# Mutating a minibinder against mitomycin resistance protein

The target is the bacterial mitomycin resistance protein: MAESTRRLGDLISIGPAMLRDFELLRIRSVVQLARQNPERMYSTLNRLTGKRQDPCVLDTFCAAVAQAKNPRLPAEQCAWWYWSKKRKTGKK

The starting design is a 63-residue minibinder: EEERERRFERDTGDFIRFIIENEPDEEQHRFFLDRQLRPYAEEGFPPLYRRARRAILRILRSR

Structure prediction before any mutation:
Amino acid sequence: MAESTRRLGDLISIGPAMLRDFELLRIRSVVQLARQNPERMYSTLNRLTGKRQDPCVLDTFCAAVAQAKNPRLPAEQCAWWYWSKKRKTGKK
Amino acid sequence: EEERERRFERDTGDFIRFIIENEPDEEQHRFFLDRQLRPYAEEGFPPLYRRARRAILRILRSR
């Protein structure tokens, strides 16, 4: 598989809603996504939509950026709930 | 269309595995049902969405 040709929709955890969020954020490629900061993406999306998004949206952005940076990311870290658990336990 | 259905099945299977191996809190399963799965219904897969939702709720009730 040519990792350099991955589309955003090929990423694990990324369904139609997340693809629409990427469009709002003007993120159009995996290479571009690899350079993003998930917390900034989350805050920008909240500002653009005028609503505080579900915190699991941030977790999904973390999974997406990690995959964009590492085509061989272990499958466990590709799942948004891995990042959700990390966020919730890390607050302690 | 086949690609979207395959992604739907992948995402659903992954979350069902998560439910079985962990106990998701209300935030996590609400996000999955409403944010991850529901948009597939809006894109023309309502029967798949209803089936997946029913299966997930059945698993959660069995705990």
């Amino acid at each position: 598989m040519a990792e350099s040709t991955r589309r955003l929709g090929d990423l694990i955890s990324i369904g139609p809603a997340m693809l629409r969020d990427f469009e709002l954020l003007r993120i159009r490629s995996v290479v571009q996504l690899a350079r993003q900061n998930p917390e900034r993406m989350y805050s920008t999306l909240n500002r653009l939509t005028g609503k505080r998004q579900d915190p699991c949206v941030l977790d999904t952005f973390c999974a997406a950026v990690a995959q964009a940076k590492n085509p061989r990311l272990p499958a466990e870290q590709c799942a948004w709930w891995y990042w959700s658990k990390k966020r919730k336990t890390g607050k302690k | 269309e086949e690609e979207r259905e395959r992604r739907f099945e992948r995402d659903t299977g992954d979350f069902i595995r998560f439910i079985i191996e962990n106990e998701p809190d209300e935030e996590q399963h609400r996000f999955f049902l409403d944010r991850q799965l529901r948009p597939y219904a809006e894109e023309g897969f309502p029967p798949l969405y209803r089936r997946a939702r029913r299966a997930i709720l059945r698993i959660l009730r069995s705990r």

Every structure and binding outcome here is computed by a model, and none is measured.

The site offers two main nonpolar surfaces: the target's tryptophans W80 and W81, and its P16, A17 and M18. Charged target residues, including R20, D21, R87 and K88, provide partners for salt bridges. The binder's first helix lies against the tryptophans, while its second runs from target C56 and W80 across to P16.

Each round mutates the reference, meaning the best design so far, and is judged against it. The starting design is the first reference.

## Round 1: F18Y+E42D

The F18Y+E42D change is predicted to be about neutral for binding. In the binder's first helix, Y18 rests on target W81 just as phenylalanine does. In the second, the shorter D42 loses the salt bridge that E42 makes with target R20. That bridge may be dispensable, although the two mutations could offset each other. Neither is kept.

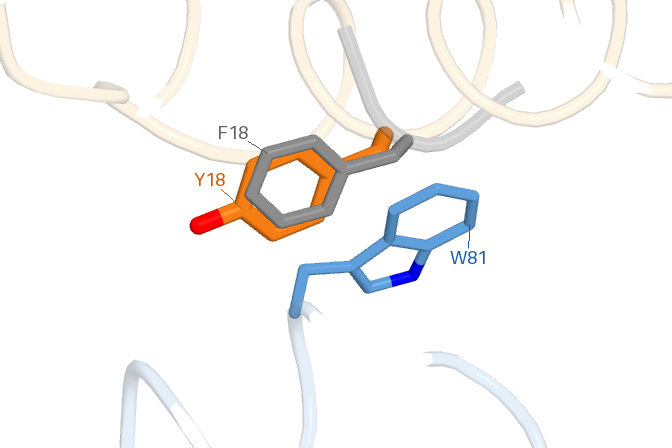
F18Y beside target W81, with the old side chain gray, the new one orange and the target blue. In every panel, a dashed line is a polar contact in that particular model; some don't hold up in repeat predictions, and the text doesn't count them.

## Round 2: D14L

Carrying D14L, the modelled complex appears about as stable as the reference. Binder D14, in the first helix, lies against target W81, whereas leucine only grazes W81 and I12. Elsewhere, binder Q36 gains a hydrogen bond to target W80. A greasier side chain does not necessarily pack more closely, and the aspartate stays.

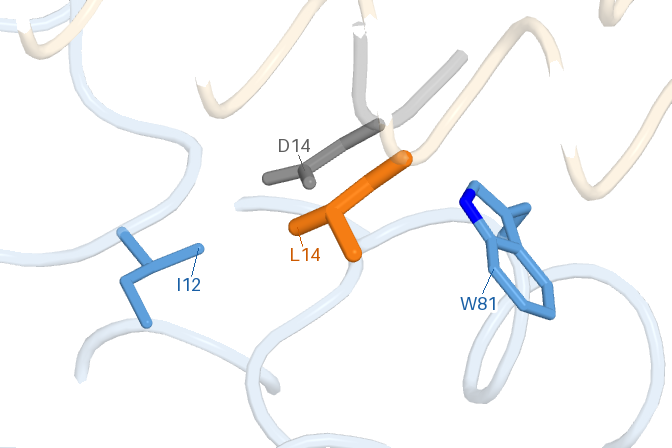
D14L with target I12 and W81.

## Round 3: F32H

Applied to the reference, F32H is predicted to disfavor binding. Binder F32 presses on target W80 from the second helix. The variant cannot be placed on the target with confidence, so its contacts are unknown, but a smaller, more polar ring is plausibly a poorer partner for tryptophan. F32 is retained.

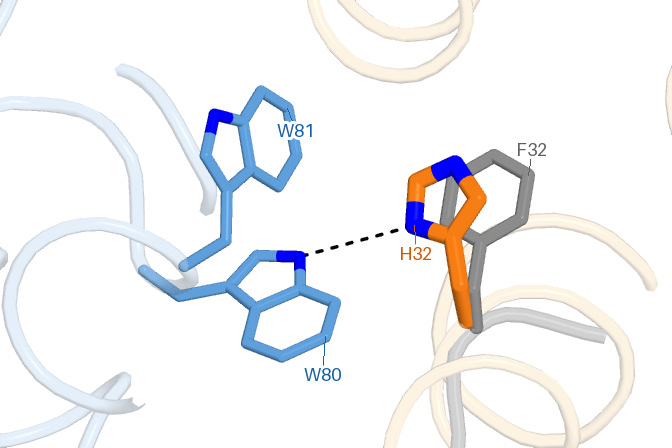
F32H near target W80 and W81.

## Round 4: F31Y

The F31Y change is roughly neutral for computed binding. Binder F31, in the second helix, nestles among target M18, D54, C56, V57 and W80. Tyrosine keeps these contacts except M18 and adds a hydrogen bond to target T60. A hydroxyl must shed water to enter an interface, which may cancel the benefit of its new bond. The reference stands.

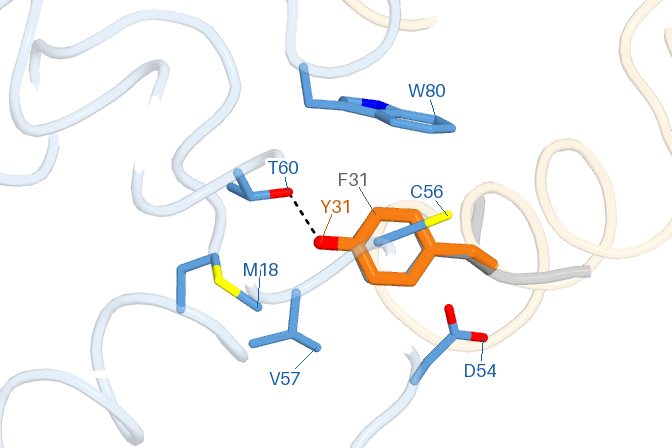
F31Y among target M18, D54, C56, V57, T60 and W80.

## Round 5: E3N+R10H

With E3N+R10H, the predicted complex looks about as stable as the reference. Both positions lie in the binder's first helix. Asparagine gives up the salt bridge from E3 to target R7, but also removes a negative charge near target D10, so the effects may balance. Binder R10 only brushes target I12, and histidine finds no lasting contact. The pair is set aside.

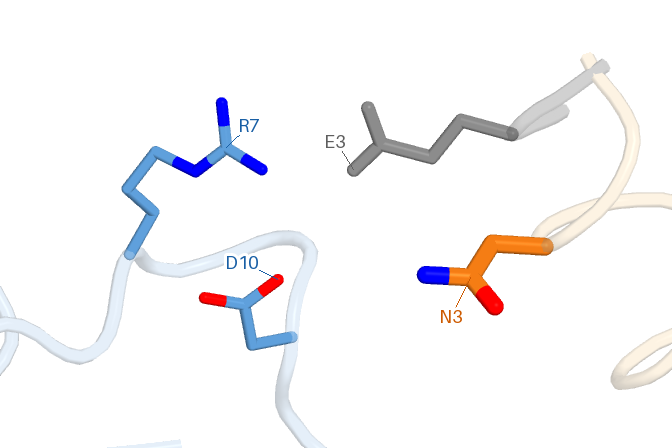
E3N with target R7 and D10.

## Round 6: P39Q

Introduced into the reference, P39Q disfavors binding in the model. Binder P39 sits in the second helix against target P16 and A17. No reliable bound arrangement emerges for the variant. One inference is that this close, nonpolar contact has little room for a long polar side chain. The mutation is dropped.

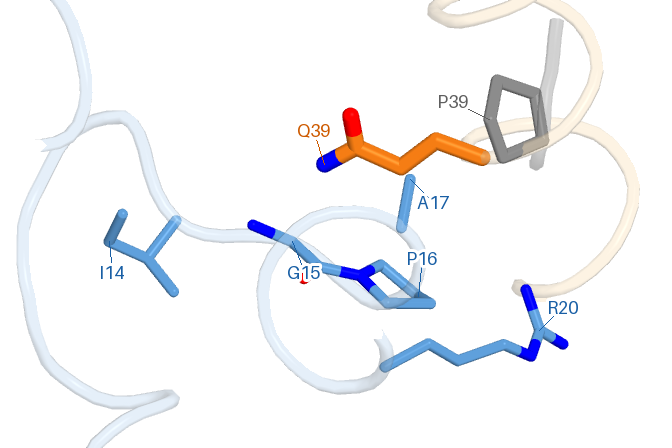
P39Q facing target P16, A17 and their neighbors.

## Round 7: R7A+R35E

The R7A+R35E change is predicted to hurt binding. Binder R7 merely skims target G9 and I14, but R35, in the second helix, lies on target M18, forms a salt bridge with D21 and hydrogen-bonds to Q53. Glutamate would put a negative charge by D21. That makes R35E the likelier cause, though the variant's placement is uncertain and neither mutation is tested alone. Both are discarded.

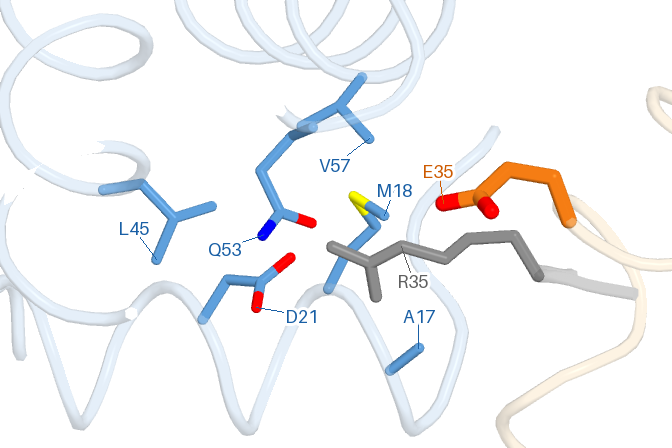
R35E laid onto the earlier design's pose, near target M18, D21 and Q53.

## Round 8: R10Y+P39W

Carrying R10Y+P39W, the modelled complex appears less stable than the reference. Large rings replace binder R10, which lightly touches target I12, and P39, which fits against target P16 and A17. Tryptophan could crowd that patch, but without a dependable structure the two effects cannot be separated. The reference is unchanged.

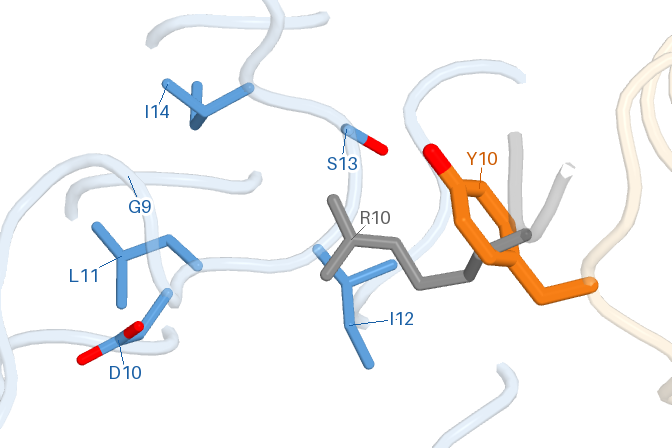
R10Y laid onto the earlier design's pose, beside target G9 through I14.

## Round 9: Q36N

Applied to the reference, Q36N is expected to disfavor binding. Binder Q36 reaches from the second helix to hydrogen-bond with the backbone of target S13. Asparagine carries the same amide on a chain one carbon shorter, so it may fall short, although the model settles on no clear pose to show this. Q36 stays.

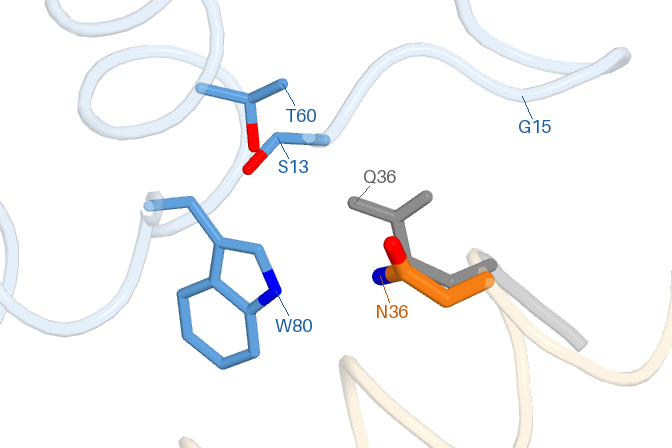
Q36N with target S13, G15, T60 and W80.

## Round 10: R10Y+F18M

The R10Y+F18M change hurts predicted binding. Methionine replaces the flat ring that binder F18 lays on target W81 with a flexible chain, which may pack less well. However, R10Y, near target I12, also appears in the unfavorable pair of round 8 and could contribute to both results. The new contacts are unresolved, and neither mutation is kept.

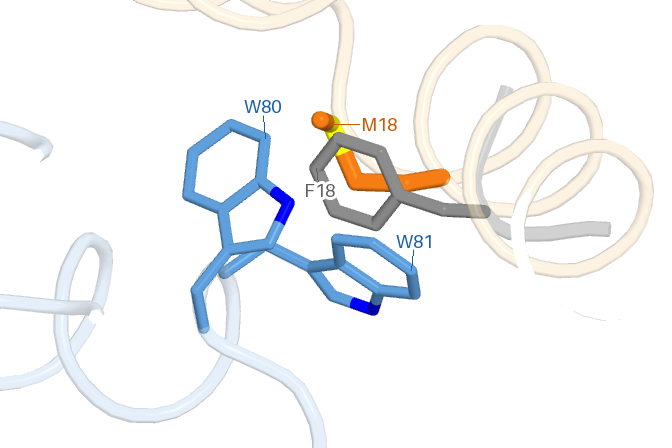
Binder F18M beside target W80 and W81.

## Round 11: E1S

Carrying E1S, the modelled complex appears more stable than the reference. At the binder's N-terminus, neither glutamate nor serine makes a persistent contact with the target, so the contacts do not explain the gain. E1S is carried forward into the new reference.

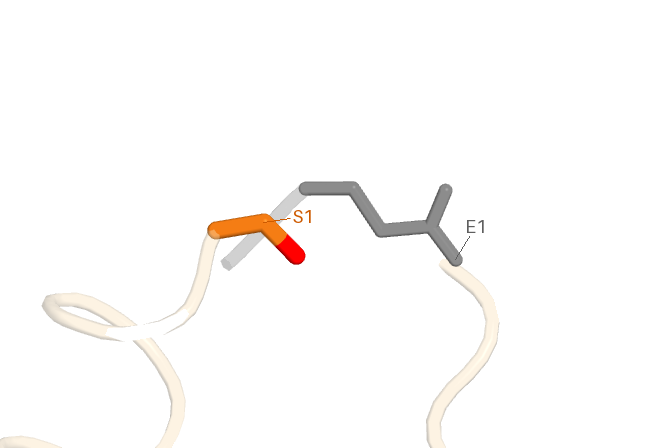
E1S, with no target residue close enough to be drawn.

## Round 12: D11E+F15I

Applied to the new reference, D11E+F15I is predicted to disfavor binding. In the first helix, binder D11 has only glancing contact with target I12, S13 and W81, while F15 leans on both W80 and W81. Branched isoleucine probably covers those tryptophans less well than a phenyl ring. This is an inference from a paired change with no trustworthy pose. The pair is rejected.

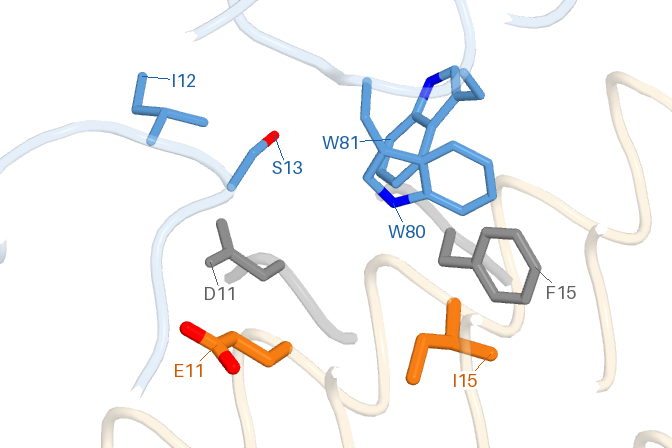
F15I and D11E with target I12, S13, W80 and W81.

## Round 13: R7I+P39F

The R7I+P39F change hurts predicted binding severely. In the current reference, binder R7 hydrogen-bonds to the backbone of target G9 and forms a salt bridge with D10, and an isoleucine side chain can do neither. Phenylalanine adds bulk where binder P39 meets target P16, as glutamine and tryptophan do. Either mutation could be responsible, and the variant's position on the target is uncertain. Neither goes forward.

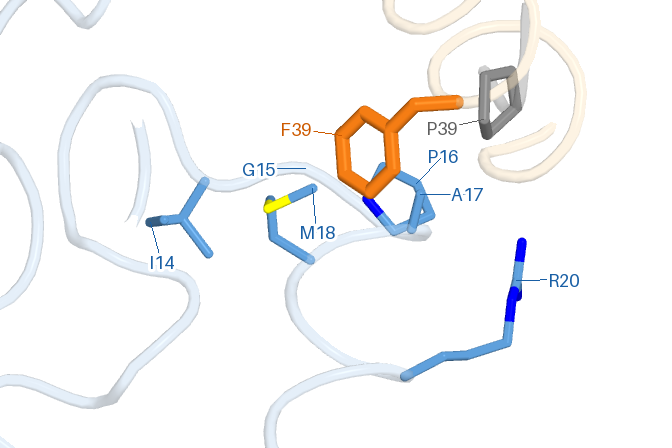
P39F laid onto the earlier design's pose, by target P16, A17, M18 and R20.

## Round 14: R7K+D25N

With R7K+D25N, the computed complex appears less stable than the reference. Lysine keeps the charge of binder R7 but may not reproduce its bonds to target G9 and D10. Asparagine removes the charge that binder D25, in the loop between the helices, pairs with target K88. Both losses are plausible, but no reliable structure confirms either. The reference holds.

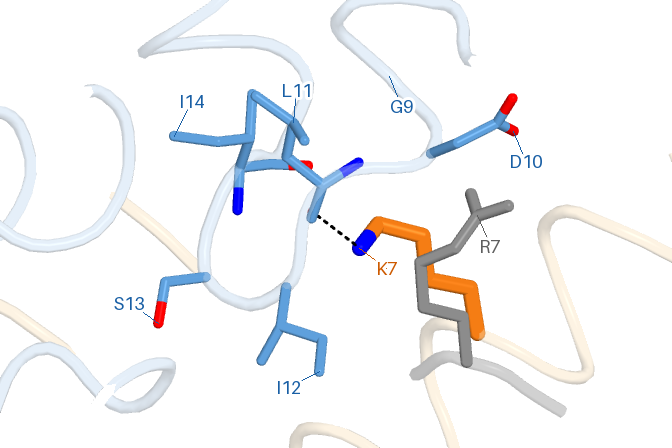
Binder R7K beside target G9 through I14.

## Round 15: F18R+E27D

Applied to the reference, F18R+E27D strongly disfavors binding in the model. Arginine puts a charge in place of the ring that binder F18 rests on target W81. Binder E27, early in the second helix, lies on target P55 and C56 and bridges to R87 and K88, despite the nearby acids D54 and D59. A shorter aspartate might lose the attraction while keeping the repulsion. The variant has no well-defined pose to distinguish these explanations and is dropped.

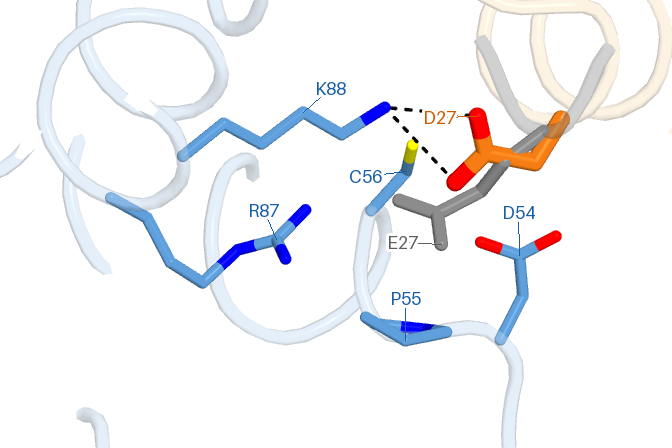
E27D among target D54, P55, C56, R87 and K88.

## Round 16: R7M+F18Y

The R7M+F18Y change is predicted to help binding. Binder M7 trades arginine's bonds to target G9 and D10 for packing against G9, and Y18 stays on target W81. Meanwhile, binder R10 gains hydrogen bonds to the backbone of target L11 and I14. Some packing is lost: binder Q28 on target K88, R35 on target M18, and P39 on target P16.

The new R10 bonds may outweigh those losses. Because F18Y is otherwise seen only alongside E42D, neither mutation earns sole credit. Both join the reference.

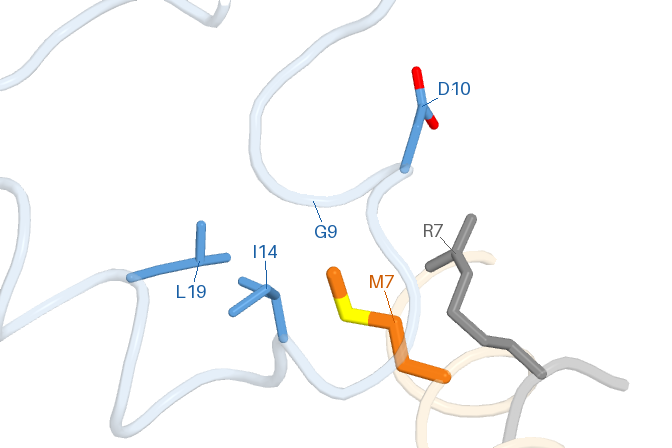
Binder R7M with target G9, D10, I14 and L19.

## Round 17: Y40F

Carrying Y40F, the modelled complex appears less stable than the reference. This second-helix ring sits on target P16 with or without its hydroxyl, but binder R10 loses its hydrogen bonds to the backbone of target L11 and I14. The hydroxyl may therefore help indirectly, by supporting the arrangement that positions R10. Y40 is retained.

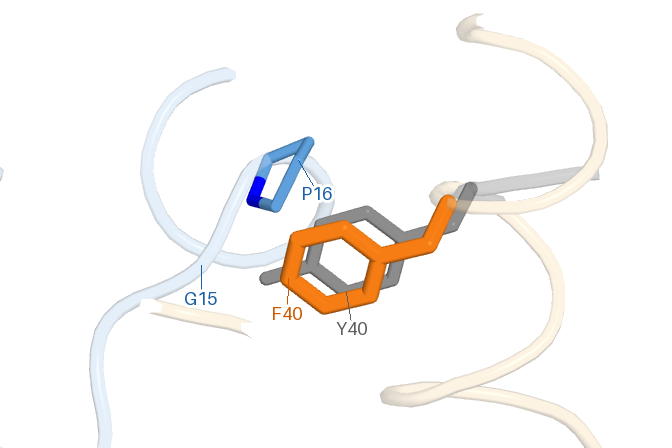
Y40F against target G15 and P16.

## Round 18: D11E+P39A

Applied to the reference, D11E+P39A strongly favors predicted binding. Binder P39 by now only grazes target A17 and R20, whereas alanine settles against P16 and A17. Binder E11 remains peripheral, brushing target S13 and G15 as aspartate does, and also P16. Elsewhere, binder R10 adds a hydrogen bond to the backbone of target D10, Y18 gains contact with target K85, and Q36 with target M18.

Alanine is small and, unlike proline, can donate a helical backbone hydrogen bond, so it may let the second helix seat more snugly. This fits the poorer results of every variant with a larger residue there, but D11E may contribute too. Both mutations are kept.

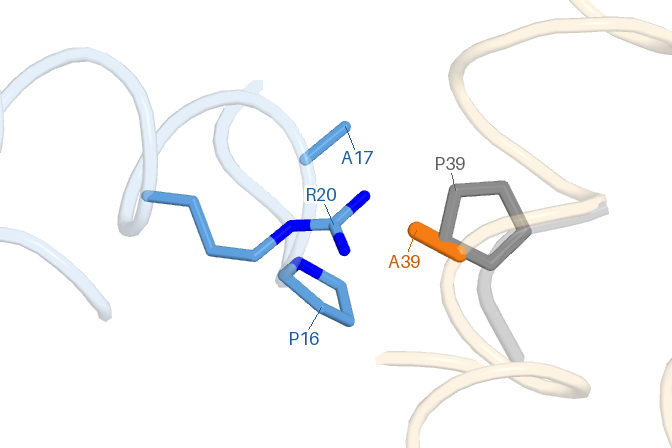
P39A with target P16, A17 and R20.

## The design carrying E1S+R7M+D11E+F18Y+P39A

This last reference is the best design overall. It is predicted to bind far better than the starting design, and its interface is modelled with confidence.

Its sequence is: SEERERMFERETGDFIRYIIENEPDEEQHRFFLDRQLRAYAEEGFPPLYRRARRAILRILRSR

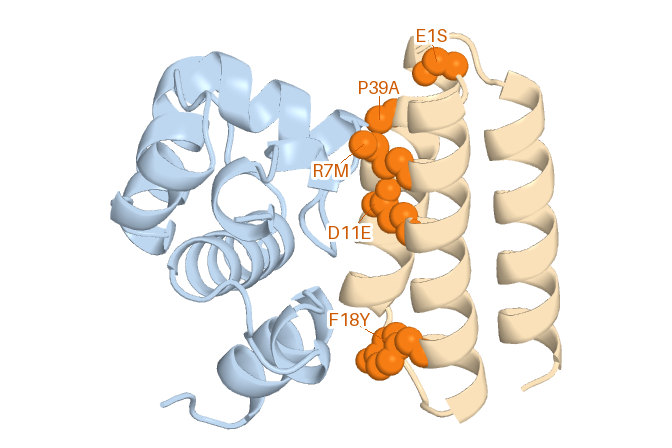
The whole final complex, with the target pale blue, the binder pale orange and the side chains that differ from the start as orange spheres.

## What this target wants from a binder

The predictions favor aromatic side chains against target W80 and W81: phenylalanine at binder positions 15 and 32, and phenylalanine or tyrosine at 18 and 31. Around target P16, they favor a small alanine at binder position 39 and tyrosine, hydroxyl included, at 40. In the best design, binder M7 covers target G9, G15, P16 and L19, while R10 hydrogen-bonds to the neighboring target backbone. Binder S1 and E11 accompany predicted gains without a clear role in the contacts.

The favored polar residues have reach and complementary charge: binder R35 for target D21, D25 and E27 for the target's basic R87 and K88 patch, and glutamine rather than asparagine at binder position 36. The salt bridges from binder E3 and E42 seem more negotiable.

On the binder, the predictions argue directly against histidine at 32, asparagine at 36, glutamine at 39 and phenylalanine at 40. More tentatively, since the evidence comes from paired mutations, they discourage bulky rings at 10 or 39, losing the rings at 15 or 18, neutralizing D25, shortening E27 and reversing the charge at 35.